How does an antibody hold a surface where acidic and basic side chains sit right beside aromatic and aliphatic ones? Charges that give up water need partners, while greasy groups need cover. That is the problem posed by this site on the TYRO3-like receptor tyrosine-protein kinase from Clupeocephala.

The target: MEVSLCILLFLLHFNEGIHGVRFTKNPSNQTVTQGNMVRLGCAFEGLSEPEIIWMKDGEKLFSTDQMYITLDPHHWETFHSVKSVQQQDAGKYWCEVEYHGTIISSEPAWITVEGMSLKPKVH

The starting antibody Fv: VH: EVQLVQSGAEVKKPGASVKVSCKASGYTFTDYNMHWVRQAPGQGLEWMGRIYPGNGDTNYAQKFQGRVTMTRDTSISTAYMELSRLRSDDTAVYYCARSPLKYWGQGTLVTVSS VL: QSVLTQPPSVSEAPRQRVTISCSGSSSLIEDGDVHWYQQLPGKAPKLLIYYDKRRAAGVSDRFSGSKSGTSASLAISGLQSEDEADYYCAAKDANLDVYVFGGGTKLTVL

Predicted starting complex, target first:
Amino acid sequence: MEVSLCILLFLLHFNEGIHGVRFTKNPSNQTVTQGNMVRLGCAFEGLSEPEIIWMKDGEKLFSTDQMYITLDPHHWETFHSVKSVQQQDAGKYWCEVEYHGTIISSEPAWITVEGMSLKPKVH
Amino acid sequence: EVQLVQSGAEVKKPGASVKVSCKASGYTFTDYNMHWVRQAPGQGLEWMGRIYPGNGDTNYAQKFQGRVTMTRDTSISTAYMELSRLRSDDTAVYYCARSPLKYWGQGTLVTVSS
Amino acid sequence: QSVLTQPPSVSEAPRQRVTISCSGSSSLIEDGDVHWYQQLPGKAPKLLIYYDKRRAAGVSDRFSGSKSGTSASLAISGLQSEDEADYYCAAKDANLDVYVFGGGTKLTVL
Repeated sequence: MEVSLCILLFLLHFNEGIHGVRFTKNPSNQTVTQGNMVRLGCAFEGLSEPEIIWMKDGEKLFSTDQMYITLDPHHWETFHSVKSVQQQDAGKYWCEVEYHGTIISSEPAWITVEGMSLKPKVH
Repeated sequence: EVQLVQSGAEVKKPGASVKVSCKASGYTFTDYNMHWVRQAPGQGLEWMGRIYPGNGDTNYAQKFQGRVTMTRDTSISTAYMELSRLRSDDTAVYYCARSPLKYWGQGTLVTVSS
Repeated sequence: QSVLTQPPSVSEAPRQRVTISCSGSSSLIEDGDVHWYQQLPGKAPKLLIYYDKRRAAGVSDRFSGSKSGTSASLAISGLQSEDEADYYCAAKDANLDVYVFGGGTKLTVL
């Protein structure tokens, strides 16, 4: 019986995943005029169908307006879109993947929202 | 290490206001929401609201709308919760907690007595 | 008027397994994110489980979370006397920017 081999393969698979997982695309800072659309993207490699979550200001964003694309079976891209940006959409955004009890985070990006104006903005 | 250190206990009369402070260290204060949660003696936890210190944006539980104000001073990494028109049933321990509600302050007892 | 409902108390013998339930609306439980806290007497709450089933750093694997429909559960296996505490579920509403706590469950290890 190969019970010991099964346990060993499980342990090897666990260690192998630690070495091969990372974000390959991080979101970028954006300054967006109020009312326009903004889209942020992350990509993660090393897992089949990873659970990539979007974070804003330390809170998980719900999956509405998110989309997931496989680049290959172990490389996934996700986007978070805001169709009509408002001031409350400004803040710090990043992605997380939980892997074997560890949180792996993307580099963060900040969305800055400028007001829509019928005349030139002055700063 | 992340730390949240709150101001000391307070005794207030009905009708007064109280302002509790929460000083943060060990992380970038402006990057994470700060929540306020209270617990009356012998009772459960009650969420009051949150502030994003990066821009001051707030959202309050409907029960406290019009009585609670959450602010911050980013120069000293400190969040504040002010509750006005105090009543005896506002007697509670008031906690600050950083999102996702993992790091909690030590709590501040506010006693409202006539 | 969002509410999370927990049993007021549960008890079980040492080394056994106990579950603590939490029920609520679909926007709080089914579509939302459920968290679990342990509170020892006189202490601030300690995060055990977040986002339904993720264990916080440093939390024993004796603690696990699960969710089905409008009900969530915290399971504690291998019960120890130091597990006696109050346990709270909490959820962020999927449609609103608000948090709700359950009424709490007192766990007794007999």

Heavy- and light-chain residues carry the prefixes H: and L:, and unprefixed residues belong to the target. Numbering is sequential along each chain. Every structure and outcome here is computed rather than measured. We compare each mutant with the baseline, the best design so far.

## Mutant 1

Q: Any binding penalty from threonine in place of H:Ser99, with lysine in place of L:Tyr51?

A: Yes, a large predicted penalty. In the baseline, the serine hydrogen-bonds to the Asp57 backbone, and the tyrosine lies against Ile53 and Lys60. The mutant finds no reliable pose. Lysine might repel Lys60, or threonine might crowd its neighbours.

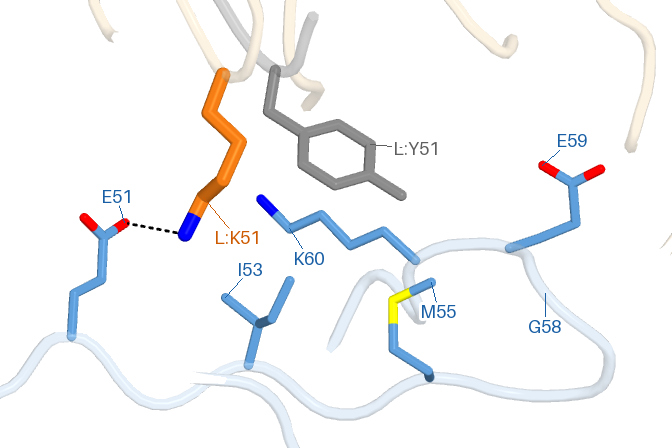
Lysine in place of L:Tyr51 near Ile53 and Lys60, with the old side chain gray, the new orange and the target blue. Throughout, dashed lines are the polar contacts of just the one model drawn; the text follows the consensus of the predictions, so the two can differ.

## Mutant 2

Q: Suppose we put glycine in place of L:Tyr51 and valine in place of L:Ala94. Would that upgrade binding?

A: No, a steep predicted downgrade, with no dependable pose. Glycine removes the ring covering Ile53 and Lys60, while valine adds bulk where alanine meets Phe62. Both failures so far discard that ring, which suggests it matters.

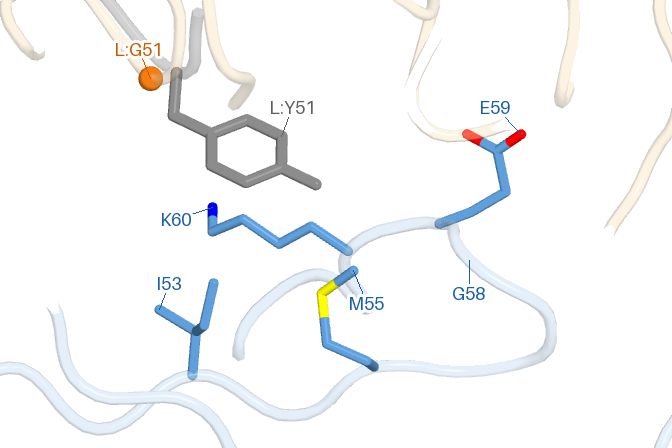
Glycine in place of L:Tyr51, overlaid on the baseline pose near Ile53 and Lys60.

## Mutant 3

Q: Is this binder improved by leucine in place of L:Arg54?

A: It appears not; predicted binding worsens sharply. Arginine forms a salt bridge with Glu51 and rests against Glu98. Leucine offers these acids no countercharge, which probably explains why no convincing complex emerges.

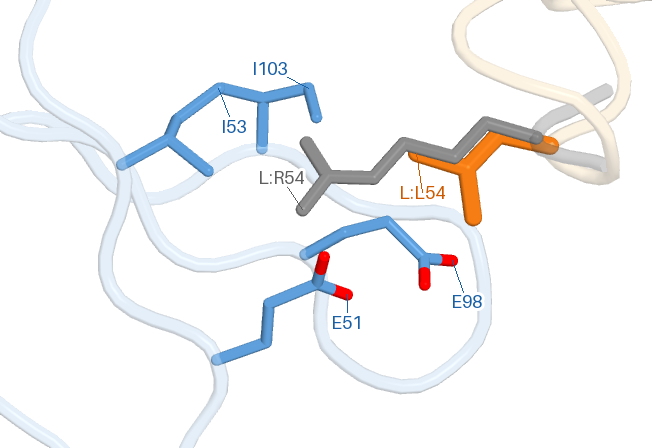
Leucine in place of L:Arg54, overlaid on the baseline pose near Glu51 and Glu98.

## Mutant 4

Q: Do glutamate in place of L:Asp33 and arginine in place of L:Tyr99 affect binding?

A: They seem to: predicted binding weakens greatly. The aspartate pairs with Lys60, and the tyrosine hydrogen-bonds to Glu59. Both new charges look suitable on paper, yet the pose becomes uncertain, so reach and shape may matter too.

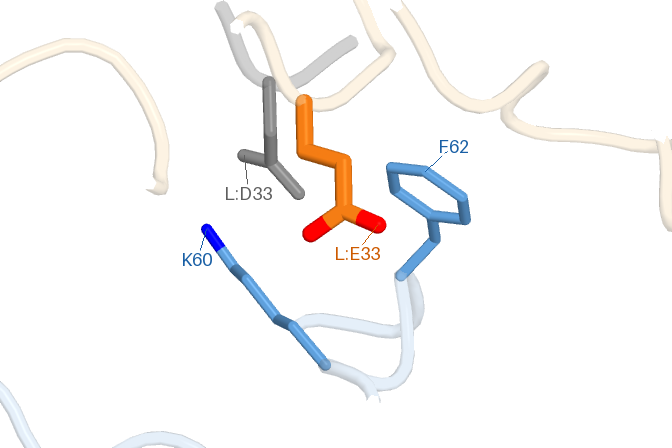
Glutamate in place of L:Asp33, beside Lys60 and Phe62.

## Mutant 5

Q: Do phenylalanine in place of H:Tyr32 and isoleucine in place of L:Arg54 cost us anything?

A: Yes, much predicted binding is lost, along with any clear pose. The tyrosine sits against Gly58 and Trp94, and phenylalanine keeps its ring. Removing the arginine is the likelier cause, given mutant 3.

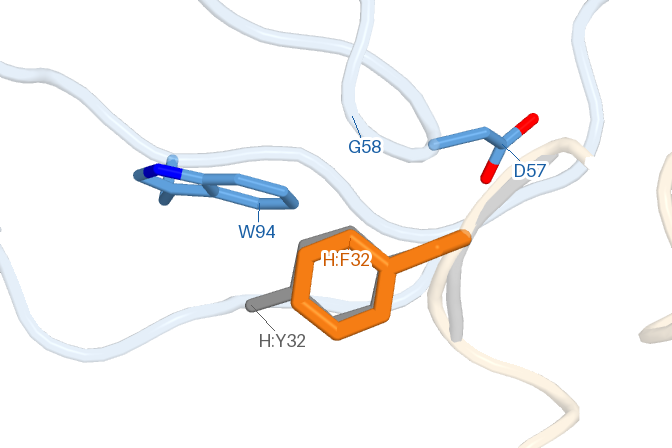
Phenylalanine in place of H:Tyr32, overlaid on the baseline pose near Gly58 and Trp94.

## Mutant 6

Q: What do leucine in place of H:Tyr32 and tryptophan in place of L:Tyr99 do to affinity?

A: They raise it, by prediction. Leucine only grazes Asp57, Gly58 and Trp94, while tryptophan, whose ring NH is a donor, keeps the hydrogen bond and packing with Glu59. H:Ser99 gains a hydrogen bond to Glu59 and loses the one to the Asp57 backbone. Better partnering of Glu59 may explain the gain, though we cannot credit either mutation alone. Both enter the baseline.

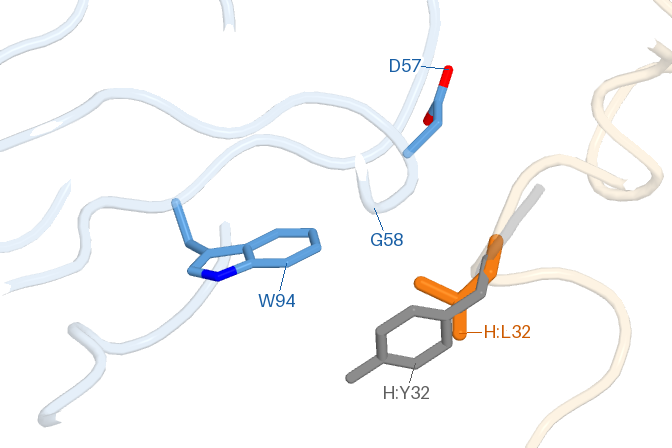
Leucine in place of H:Tyr32, beside Asp57, Gly58 and Trp94.

## Mutant 7

Q: Any penalty from tyrosine in place of H:His35, with serine in place of H:Asp57?

A: Yes, a heavy one is predicted, and no trustworthy pose remains. The histidine hydrogen-bonds to Glu59, and the binder's aspartate touches Gln88. Tyrosine may be too long for the first job, or serine too short for the second.

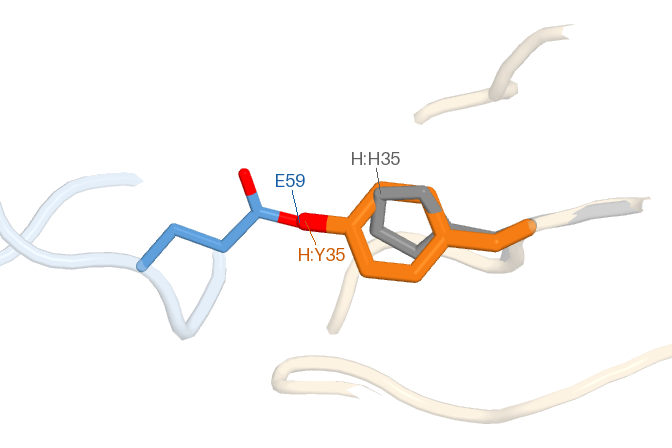
Tyrosine in place of H:His35, overlaid on the baseline pose near Glu59.

## Mutant 8

Q: Suppose we try proline in place of H:Ser99 and aspartate in place of L:Gly32. An upgrade?

A: No, a predicted downgrade. Proline packs against Gly58 and Glu59 but forfeits serine's hydrogen bonds to both. Aspartate presses on Phe62, which glycine merely brushes. Elsewhere, L:Tyr51 gains a hydrogen bond to the Lys60 backbone and L:Arg54 a salt bridge with Glu96, while H:Tyr52 loses its hydrogen bond to Asp57. New contacts alone evidently guarantee nothing.

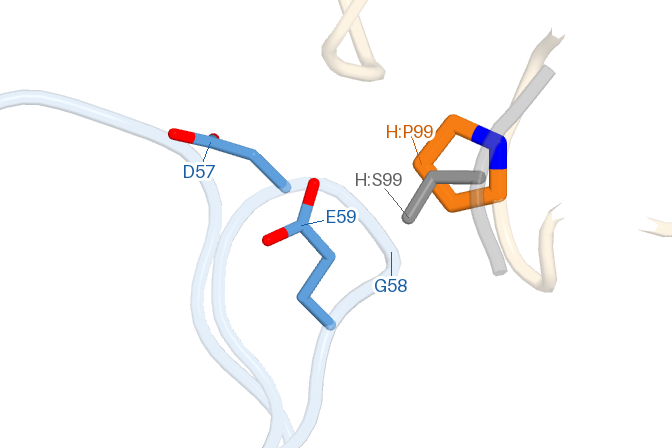
Proline in place of H:Ser99, beside Asp57, Gly58 and Glu59.

## Mutant 9

Q: Is the binder improved by proline in place of L:Asp93?

A: It appears not; modelled binding worsens. Either residue scarcely reaches Phe62, but Glu59 loses its hydrogen bond from H:Asn33 and its salt bridge with L:Lys92. Proline's restricted backbone may reshape the loop and disturb those partners.

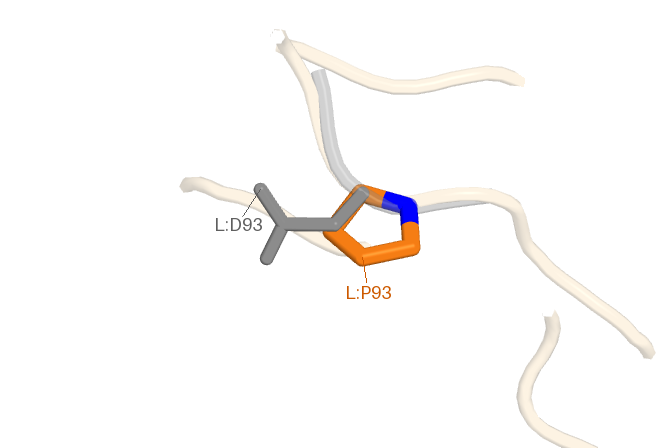
Proline in place of L:Asp93, with no target residue close enough to draw.

## Mutant 10

Q: Tell me whether proline in place of H:Ser99, by itself, affects binding.

A: It doesn't appear to; predicted binding holds and the baseline stays. Serine's hydrogen bonds go, as does the packing of L:Trp99 against Glu59, but proline nestles against Gly58 and Glu59. This implicates the aspartate in mutant 8, perhaps because a charge sits poorly against Phe62.

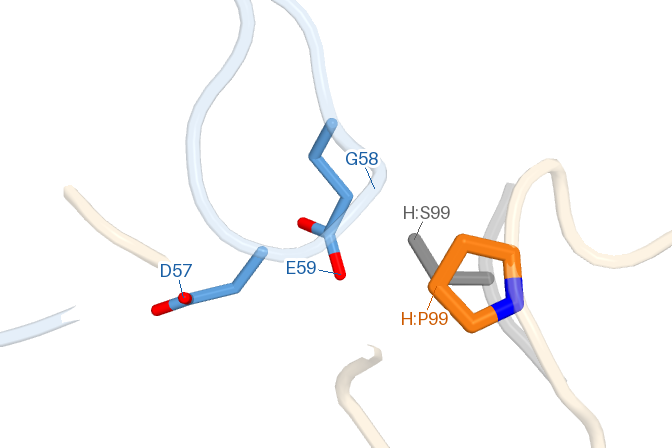
Proline alone in place of H:Ser99, beside Asp57, Gly58 and Glu59.

## Mutant 11

Q: Do tryptophan in place of H:Tyr52 and asparagine in place of L:Arg54 cost us any binding?

A: Yes, the predicted loss is severe, leaving no credible pose. The tyrosine hydrogen-bonds to Asp57 and covers Gly91, and in this baseline the arginine pairs with Glu98. Every arginine replacement so far removes the charge and fares badly, so tryptophan's own effect is hidden.

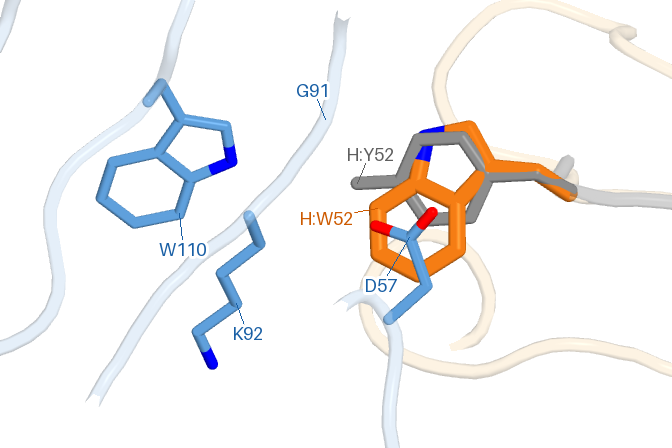
Tryptophan in place of H:Tyr52, overlaid on the baseline pose near Asp57 and Gly91.

## Mutant 12

Q: What do valine in place of H:Tyr52 and glutamine in place of H:Asn59 do to affinity?

A: They lower predicted affinity greatly. Valine hardly reaches Asp57, giving up tyrosine's hydrogen bond and its cover of Gly91. Neither residue at H:59 makes lasting contact with the target, so the missing tyrosine is the likelier explanation.

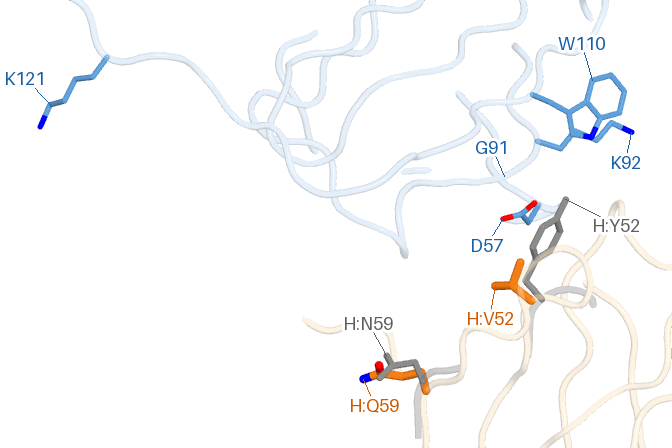
Valine in place of H:Tyr52 and glutamine in place of H:Asn59, with Asp57, Gly91 and Lys92.

## Mutant 13

Q: Any binding penalty from serine in place of H:Asp31?

A: Yes, a large one is expected. Aspartate forms a salt bridge with Lys92, which neutral serine cannot do. This single mutation leaves the pose unresolved, suggesting that the charge pair anchors the binder.

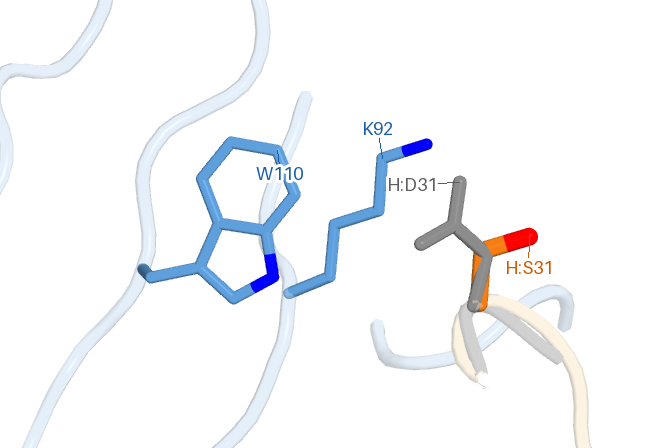
Serine in place of H:Asp31, overlaid on the baseline pose near Lys92 and Trp110.

## Mutant 14

Q: Suppose we put tyrosine in place of H:Leu32 and glutamine in place of H:Asn33. Would that be an upgrade?

A: No, a computed downgrade. The restored tyrosine leans on Gly58, which leucine only skims. Glutamine keeps the backbone-to-backbone hydrogen bond with Asp57 but loses asparagine's contacts with Glu59. Its extra carbon may misplace the amide, though the tyrosine could also contribute.

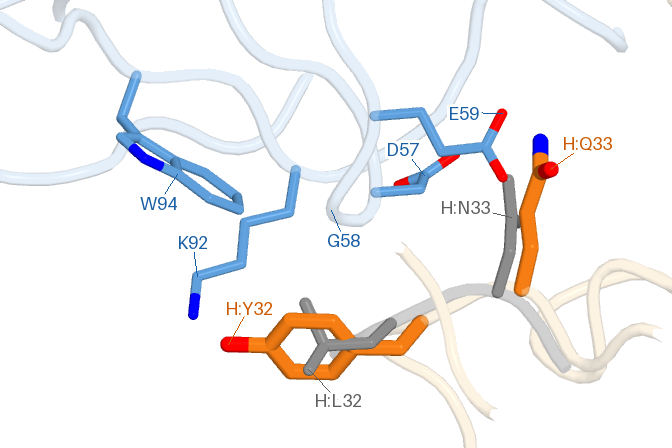
Tyrosine in place of H:Leu32 and glutamine in place of H:Asn33, near Asp57, Gly58 and Glu59.

## Mutant 15

Q: Is this binder improved by alanine in place of H:Ser99?

A: It appears so; predicted binding strengthens, and alanine joins the baseline. It gives up serine's hydrogen bonds to the Gly58 backbone and Glu59, and packs against both residues. Those bonds may not repay the cost of stripping water from the hydroxyl. Proline makes the same contacts without a gain, perhaps because of its bulk or rigidity.

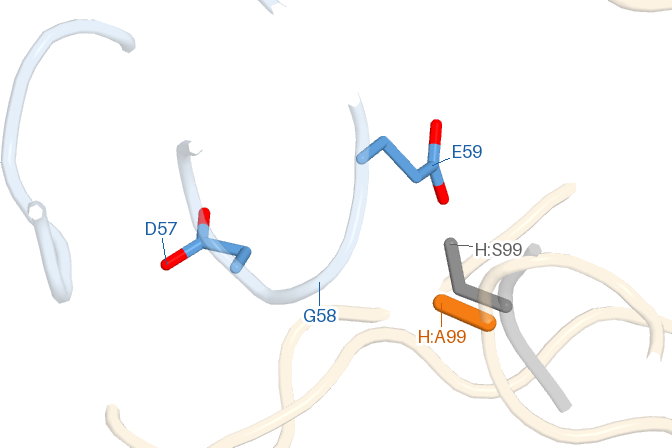
Alanine in place of H:Ser99, beside Asp57, Gly58 and Glu59.

## Mutant 16

Q: Do threonine in place of H:Asn55 and tyrosine in place of L:Gly32 affect binding?

A: They seem to: predicted binding improves, and both are kept. Threonine, like asparagine, only brushes Ala90. Tyrosine packs against Phe62, while L:Lys92 leaves that ring and L:Asn95 gains contact with Thr64. An aromatic partner plausibly suits Phe62 better than aspartate does, but the two mutations are not tested separately.

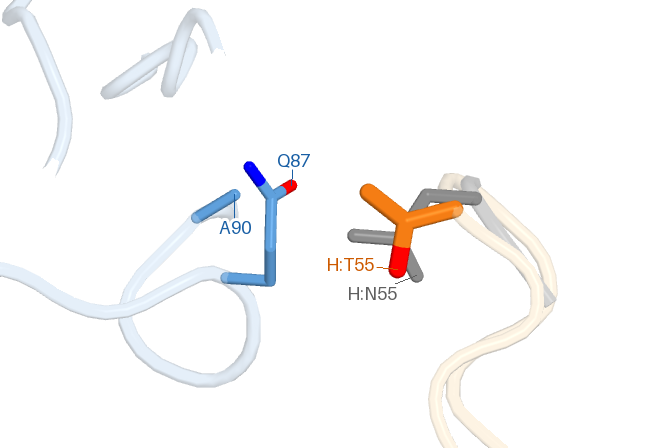
Threonine in place of H:Asn55, near Gln87 and Ala90.

## What the target wants

Mutant 16 is the best design overall, with a confidently modelled interface and far better predicted binding than the start. It carries H:Leu32, H:Thr55, H:Ala99, L:Tyr32 and L:Trp99.

Its sequence: VH: EVQLVQSGAEVKKPGASVKVSCKASGYTFTDLNMHWVRQAPGQGLEWMGRIYPGTGDTNYAQKFQGRVTMTRDTSISTAYMELSRLRSDDTAVYYCARAPLKYWGQGTLVTVSS VL: QSVLTQPPSVSEAPRQRVTISCSGSSSLIEDYDVHWYQQLPGKAPKLLIYYDKRRAAGVSDRFSGSKSGTSASLAISGLQSEDEADYYCAAKDANLDVWVFGGGTKLTVL

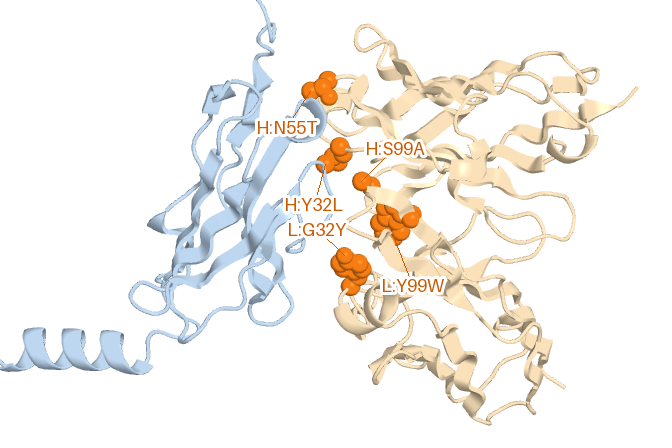
The final complex, target pale blue and binder pale orange, with side chains that differ from the start as orange spheres.

The predictions favor countercharges, most clearly H:Asp31 for Lys92 and L:Arg54 for the Glu51 and Glu98 patch. L:Asp33 likewise pairs with Lys60. Around Glu59 they favor a set of polar partners, H:Asn33, H:His35, L:Lys92 and L:Trp99, with a small nonpolar side chain at H:99.

With less certainty, since these mutations come in pairs, they favor aromatic rings at L:51 over Ile53 and Lys60, at H:52 over Asp57 and Gly91, and at L:32 against Phe62.

They disfavor neutralizing H:31 or L:54, putting proline at L:93 and, probably, placing an acid at L:32 or shrinking the tyrosines at L:51 and H:52.